An exposed β-strand edge flanked by helices poses a double chemical problem: its backbone needs hydrogen-bond partners, while the greasy and charged side chains around it each need suitable neighbours. Such is the site on prefoldin subunit 1 from Chlorella, approached here with a 94-residue minibinder. Every structure and binding effect below is computed, not measured.

Target: MAIVDEEKQAAIYELKNKFDSNNAKLKQLESQKRANEVNLRRAAFTASHLDELPDNIATYRSIGKAYFLEPKAAVMTHLQEVVEKADKELKAAATSKEGLIAAQEGFAKELNELLGAGKKK

Starting binder: KKLSIEELFDIALKEFREYVDDDDDDDDDDVIVAAFPDKDSNKYIFVFLLLKENDDGDFFFSYFVFIFDDDGTPEFKKMDEEEFKEFEKSLESR

This is the structural model for those sequences.
């Protein structure tokens, strides 16, 4: 009895840790998804307006607090890469979210069975 | 005597930063500046495109336009989208 109780308690503790870790990953993933959505919208909006300016202008692009002189074409290419990266990460996040949700449901089911199985037997 | 384009940009950037520091909506570090050199008149125009978001979540640009002549004193104007489109048309007629 005591040995079985300790083994069952260790299993419950392990599942709870997996559930909590998985939940933290889901929260982080949602935060990253929201940041990517903002980045994509900003980059697309900026590119659409910059495209309307003459192609021969000199452009300064900010990185942090520094400004760097670049041709318009280079800035447009950078903005397109930002959109592509954000879109790719959003699609990867959707796939990762599906896997994390499935794992969460599995952990919860196993935990309920351990708690229910202990009562039955 | 005559300031370089780089020196004029530094002046414009300093004034832009002082203006933006008074703005509550300043969490975007990705600012783009369009520079229009006027070779014939030796004037330079710097347009800072500051991305903003309204209360409904829609994006828009505020345009900070600095126009320099030979003495290095900027003419400054903040423009919305329609004002900038009209200003841009005036540049093309030059």
């Amino acid at each position: 009895m005591a040995i079985v109780d300790e083994e069952k308690q260790a299993a419950i503790y392990e599942l709870k840790n997996k559930f909590d870790s998985n939940n933290a990953k889901l929260k982080q993933l949602e935060s990253q998804k929201r940041a990517n959505e903002v980045n994509l919208r900003r980059a697309a909006f900026t590119a659409s307006h910059l495209d309307e300016l003459p192609d021969n202008i000199a452009t300064y692009r900010s990185i942090g607090k520094a400004y760097f002189l670049e041709p318009k074409a280079a800035v447009m290419t950078h903005l397109q890469e930002v959109v592509e990266k954000a879109d790719k990460e959003l699609k990867a996040a959707a796939t990762s979210k599906e896997g994390l949700i499935a794992a969460q449901e599995g952990f919860a089911k196993e935990l309920n069975e351990l708690l229910g199985a202990g009562k039955k037997k | 005597k005559k300031l370089s384009i780089e020196e004029l940009f530094d002046i414009a950037l300093k004034e832009f930063r002082e203006y933006v520091d008074d703005d509550d909506d300043d969490d975007d570090d990705d600012v783009i500046v369009a520079a229009f050199p006027d070779k014939d008149s030796n004037k330079y125009i710097f347009v800072f495109l500051l991305l903003k978001e309204n209360d409904d979540g829609d994006f828009f640009f505020s345009y900070f336009v600095f126009i320099f002549d030979d003495d290095g004193t900027p003419e400054f104007k903040k423009m919305d989208e329609e004002e900038f489109k009209e200003f841009e048309k005036s540049l093309e007629s030059r």

The starting binder lays its first strand along the target's strand at Ala58, Tyr60 and Ser62. Its first helix covers the target's Tyr60 and Tyr67, and its other strands meet the target helix bearing Arg42 and Phe45. Every swap is made in the binder, on the running best.

## Mutant 1

Once I5Q and V31I are made, the predicted interaction is strengthened. In the binder's first helix, Ile5 has no steady partner, whereas the Gln5 amide hydrogen-bonds to the target's Tyr60. On the first strand, Ile31 keeps valine's contacts with target Ser62 and Tyr67. The new polar bond may help, though neither swap is tested alone. Both carry forward.

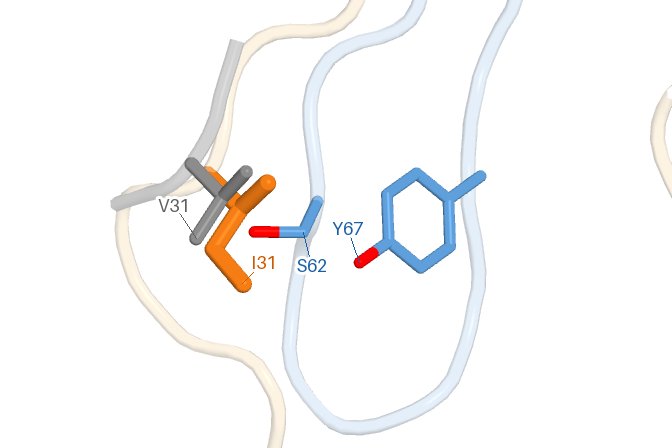
V31I beside Ser62 and Tyr67, with the old side chain gray, the new one orange and target residues blue. Dashes in these pictures mark polar contacts in a single prediction; the discussion ignores those that don't recur across predictions.

## Mutant 2

L51Q with E81L is predicted to be detrimental to binding. On the second strand, Gln51 retains leucine's contact with target Arg42 but leaves Phe45, plausibly because an amide suits an aromatic face less well. In the second helix, Leu81 cannot make glutamate's hydrogen bond to target His49. Both swaps are dropped.

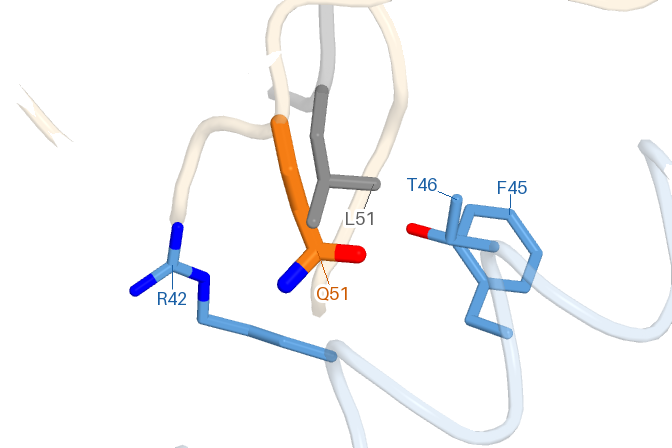
L51Q with the target's Arg42, Phe45 and Thr46.

## Mutant 3

With I31V and I32V in place, the binder is expected to bind about as well as before. Val31 still lies against target Tyr67 but loses its hydrogen bonds to Ser62. Val32 settles against target Leu50, where isoleucine only brushes several residues. Loss and gain may cancel, and the running best stays.

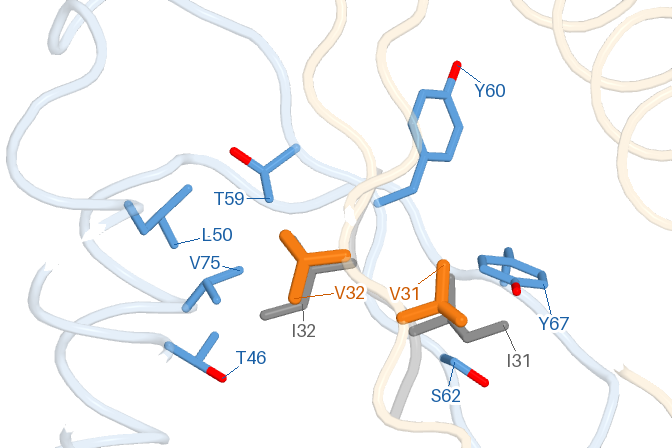
I31V and I32V among target residues including Leu50, Ser62 and Tyr67.

## Mutant 4

For the A35V and F59L mutant, the modelled interface binds better. Val35 keeps alanine's contacts with target Ala58 and also reaches Tyr60, a ring that binder Phe46 now leaves. Valine's branched side chain generally suits strands. On the third strand, Leu59 covers the same target residues as phenylalanine: Arg41, Arg42 and Phe45. The pair joins the running best.

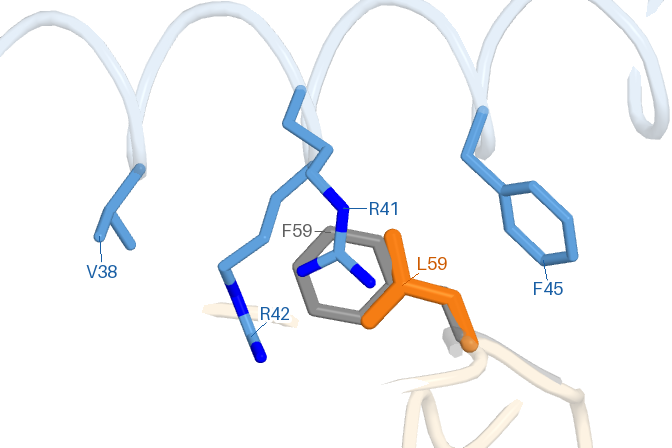
F59L with the target's Val38, Arg41, Arg42 and Phe45.

## Mutant 5

Once Q5M and V33W are made, the predicted interaction is severely undermined. The binder cannot be placed on the target with confidence, so its new contacts are unknown. Methionine lacks the amide that bonds to target Tyr60, and tryptophan may be too bulky where Val33 fits against target Tyr60 and Tyr67. Neither is kept.

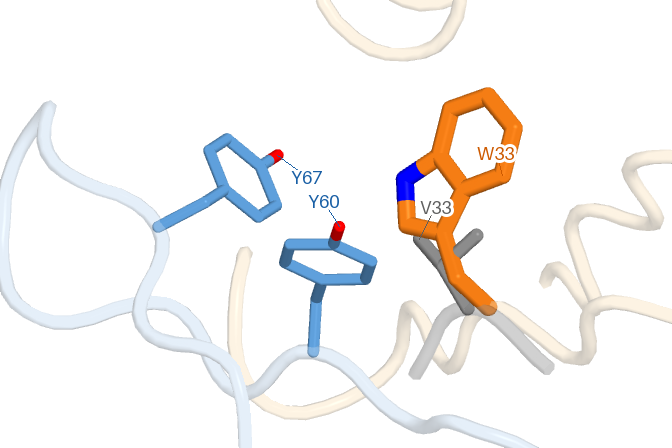
V33W beside the target's Tyr60 and Tyr67.

## Mutant 6

Applied together, L51V and F61I are predicted to benefit binding. Val51 stays on target Phe45 and trades packing against Arg42 for a backbone hydrogen bond. Ile61, on the third strand, keeps only target His49, giving up Phe45 and Thr46.

Elsewhere, binder Asp27 and Asp30 gain salt bridges to target Lys65 and Arg61, and Asp30 pairs with the Ser62 backbone. Smaller side chains perhaps let this acidic stretch settle closer. Both swaps carry forward.

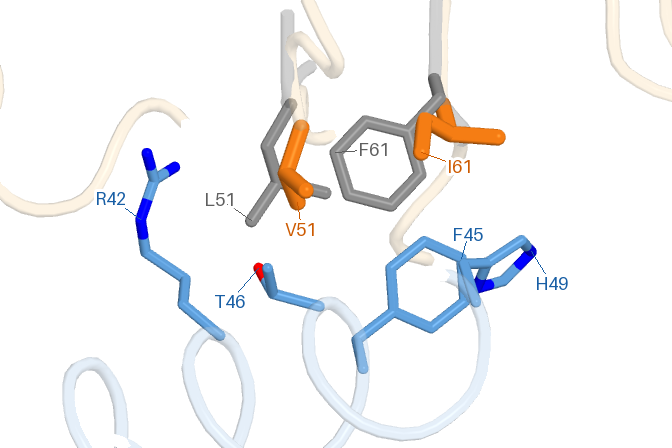
L51V and F61I with the target's Arg42, Phe45, Thr46 and His49.

## Mutant 7

With D30E and I32N, the binder is expected to bind worse. The longer Glu30 still reaches target Arg61 and His78, but loses Ser62 and Leu79. Ile32 now nestles among target Leu50, Thr59, Arg61 and Val75; polar Asn32 only grazes this area, probably a poor match for its greasy parts. The mutant is set aside.

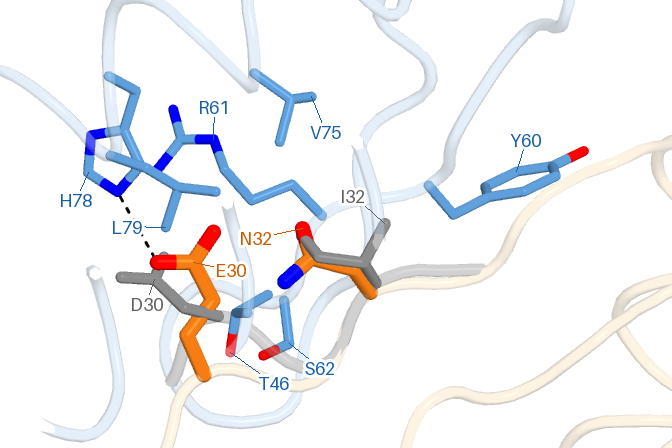
D30E and I32N near the target's Arg61, Ser62, Val75, His78 and Leu79.

## Mutant 8

For the Q5I and D24G mutant, modelled binding is weaker. Ile5 cannot hydrogen-bond to target Tyr60 and makes only glancing contact. Loop position 24 has no steady partner either way, although glycine may loosen the loop: the salt bridges of binder Asp27 and Asp30 both disappear. The running best stands.

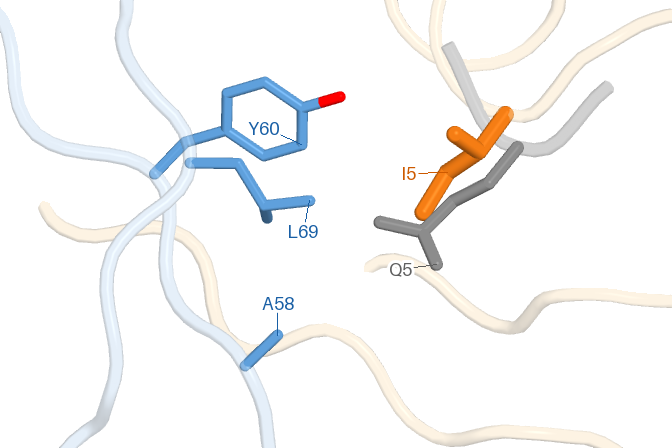
Q5I with the target's Ala58, Tyr60 and Leu69.

## Mutant 9

Once D29E and E88N are made, the predicted interaction is undermined. Loop residue Asp29 hydrogen-bonds to the backbone of target Gly64; Glu29 does not, and binder Asp30 loses several polar contacts too. Position 88, in the second helix, scarcely meets the target in either form. Since glutamate keeps the charge, side-chain length may matter at 29. Neither swap stays.

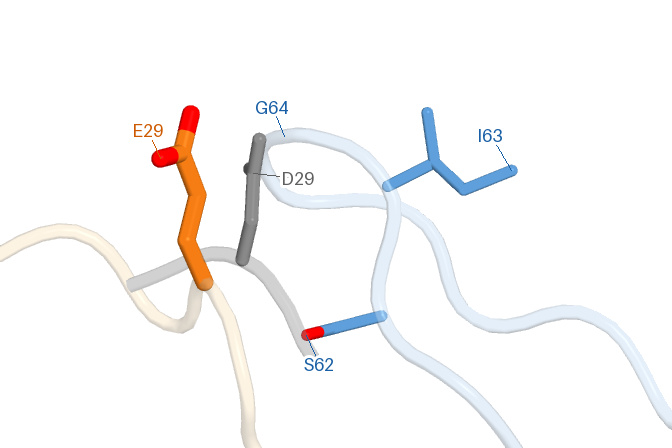
D29E beside the target's Ser62, Ile63 and Gly64.

## Mutant 10

I31Y with E81Q is predicted to harm binding. Tyr31 still touches target Tyr67 but loses the hydrogen bonds to Ser62, perhaps because its ring shifts the strand. Gln81 replaces a like-charge encounter with target Glu52 by a hydrogen bond, yet gives up His49. Binder Arg17 and Asp27 also release target Lys65. Both swaps are discarded.

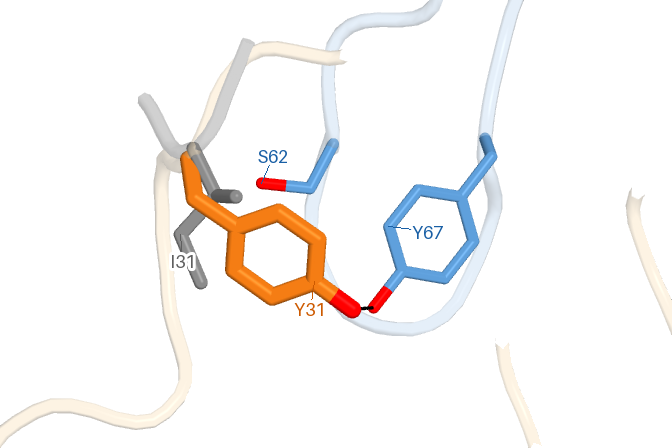
I31Y with the target's Ser62 and Tyr67.

## Mutant 11

Carrying D27E and V33A, the binder is expected to bind less well. In the loop, Glu27 loses aspartate's salt bridge to target Lys65. Ala33 preserves backbone pairing with target Tyr60, but its lone methyl no longer packs against Tyr60 or Tyr67, probably leaving a gap. The running best is unchanged.

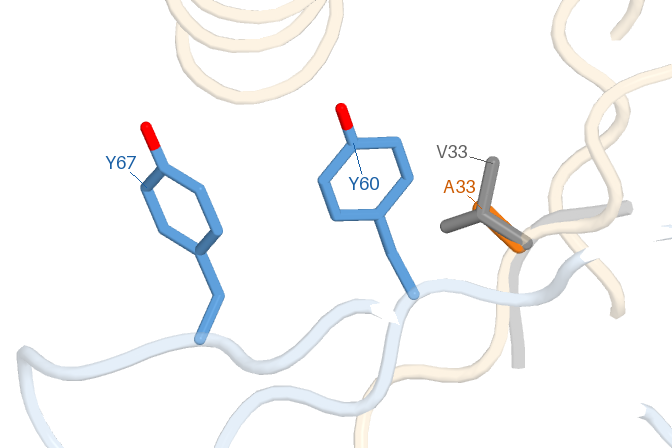
V33A beside the target's Tyr60 and Tyr67.

## Mutant 12

For the Q5M and I32F mutant, the modelled interface binds worse. Met5 exchanges the bond to target Tyr60 for contact with Leu69. Phe32 reaches target Thr46 and Leu79 but leaves Leu50 and Thr59, while binder Asp30 loses its bonds to Ser62. Added bulk may disturb strand pairing, and neither swap is kept. Met5 permits a modelled complex here, hinting that Trp33 was the greater problem in mutant 5.

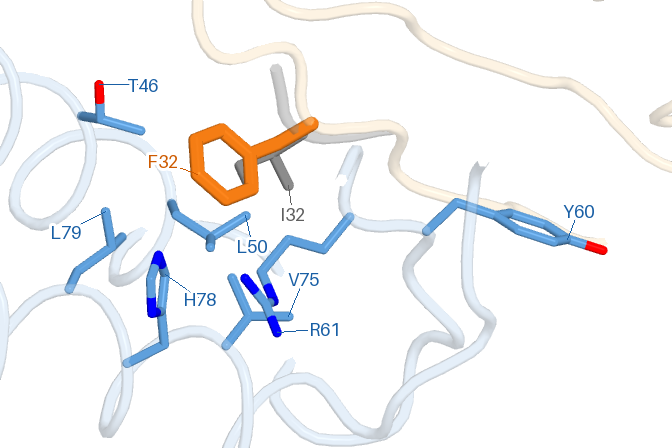
I32F among target residues including Thr46, Leu50, Arg61, Val75 and Leu79.

## Mutant 13

Once D27E and Y63L are made, predicted binding weakens. Glu27 again misses target Lys65, suggesting that charge alone is insufficient. On the third strand, Leu63 gives up tyrosine's faint contact with target His49, and binder Phe48 also leaves target Tyr67. The mutant is dropped.

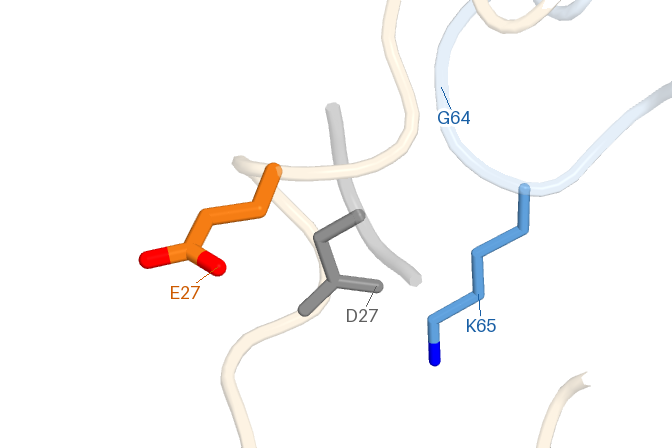
D27E near the target's Gly64 and Lys65.

## Mutant 14

F9Y with E81I is predicted to be strongly detrimental. In the first helix, Tyr9 still lies against target Tyr60 and Tyr67, but binder Leu13 loses Tyr67, and binder Arg17 and Asp27 lose Lys65. Ile81 touches target His49 without hydrogen-bonding. The added hydroxyl may displace the first helix, though the contacts do not fully explain so large a drop. Neither swap carries forward.

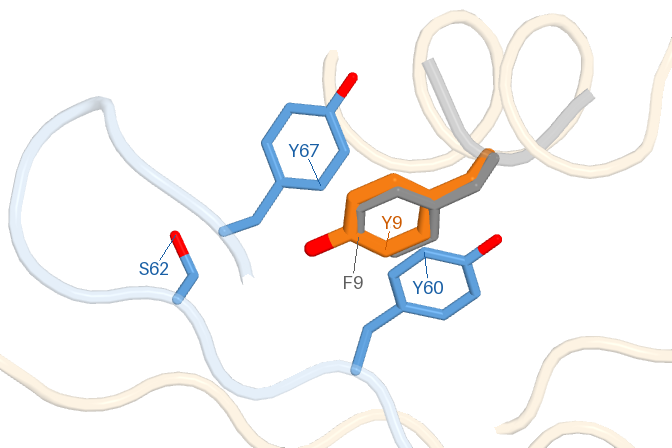
F9Y with the target's Tyr60, Ser62 and Tyr67.

## Mutant 15

With F48M and L59F, the binder is expected to bind worse. On the second strand, flexible Met48 loses phenylalanine's contact with target Tyr67. Phe59 adds target Arg42 to Arg41 and Phe45, but binder Arg17, Asp28 and Asp29 each lose a hydrogen bond. Broader contact in one place apparently fails to offset the losses, and the running best remains.

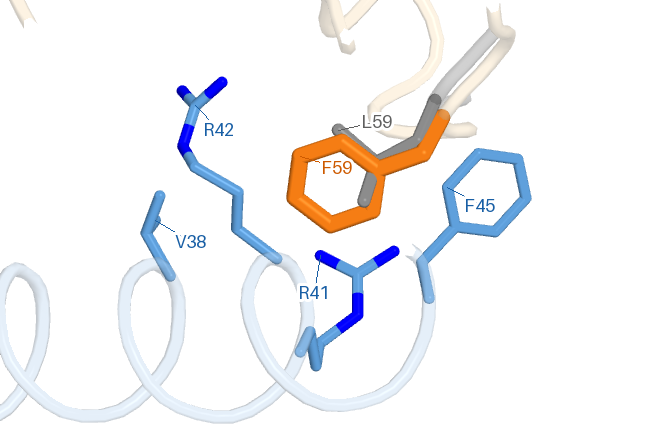
L59F with the target's Val38, Arg41, Arg42 and Phe45.

## Mutant 16

For the R17N and E81N mutant, modelled binding is poorer. From the first helix, Arg17 reaches the backbone of target Lys65; Asn17, probably too short, finds no steady partner. Asn81 likewise only skims target His49, and the salt bridges of binder Asp27 and Asp30 vanish. Both swaps are dropped.

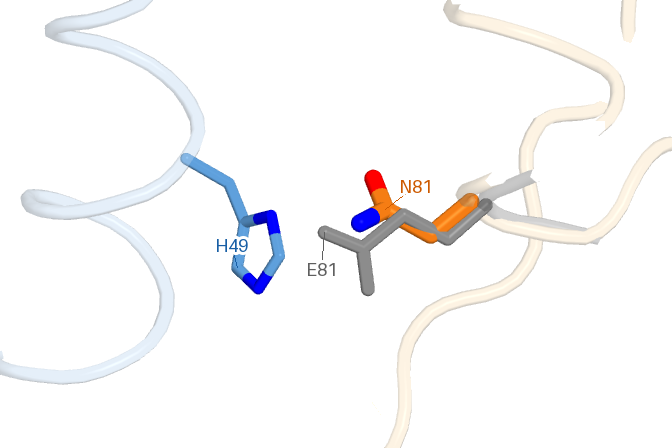
E81N beside the target's His49.

## What this target wants

The overall best is mutant 6, which carries I5Q, V31I, A35V, F59L, L51V and F61I. It is predicted to bind far better than the start, with a confidently modelled interface.

Final binder: KKLSQEELFDIALKEFREYVDDDDDDDDDDIIVAVFPDKDSNKYIFVFLLVKENDDGDLFISYFVFIFDDDGTPEFKKMDEEEFKEFEKSLESR

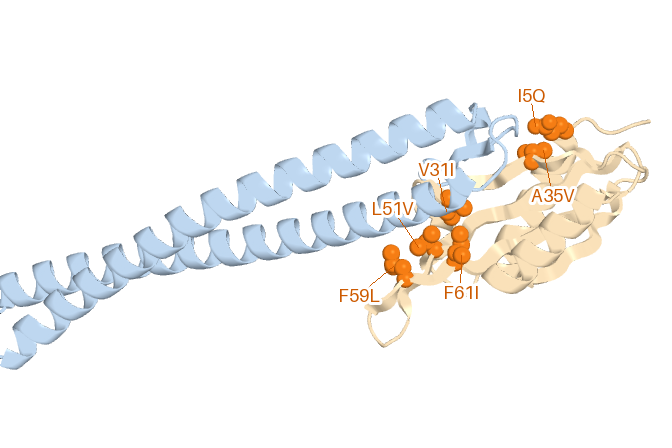
The final complex, with the target pale blue, the binder pale orange and side chains that differ from the start as orange spheres.

Because swaps come in pairs, single-position preferences are inferences. The predictions favor a binder strand paired with target Ala58, Tyr60 and Ser62, carrying branched aliphatic side chains at 31, 32, 33 and 35. Around the target's two tyrosines, they favor binder Phe9, Leu13 and Phe48 for packing and Gln5 for a hydrogen bond. Against the target helix from Arg41 to His49, they favor modest hydrophobes: Val51, Leu59 and Ile61.

On the polar rim, they favor short aspartates at binder 27, 29 and 30, facing target Lys65, Gly64 and Arg61. They also favor the long binder Arg17 and Glu81, the latter bonding to target His49 despite the like charge of nearby Glu52.

The predictions argue against aromatic rings at binder 31 to 33, alanine at 33, polar side chains at 32 or 51, tyrosine at 9, and lengthening those aspartates to glutamate.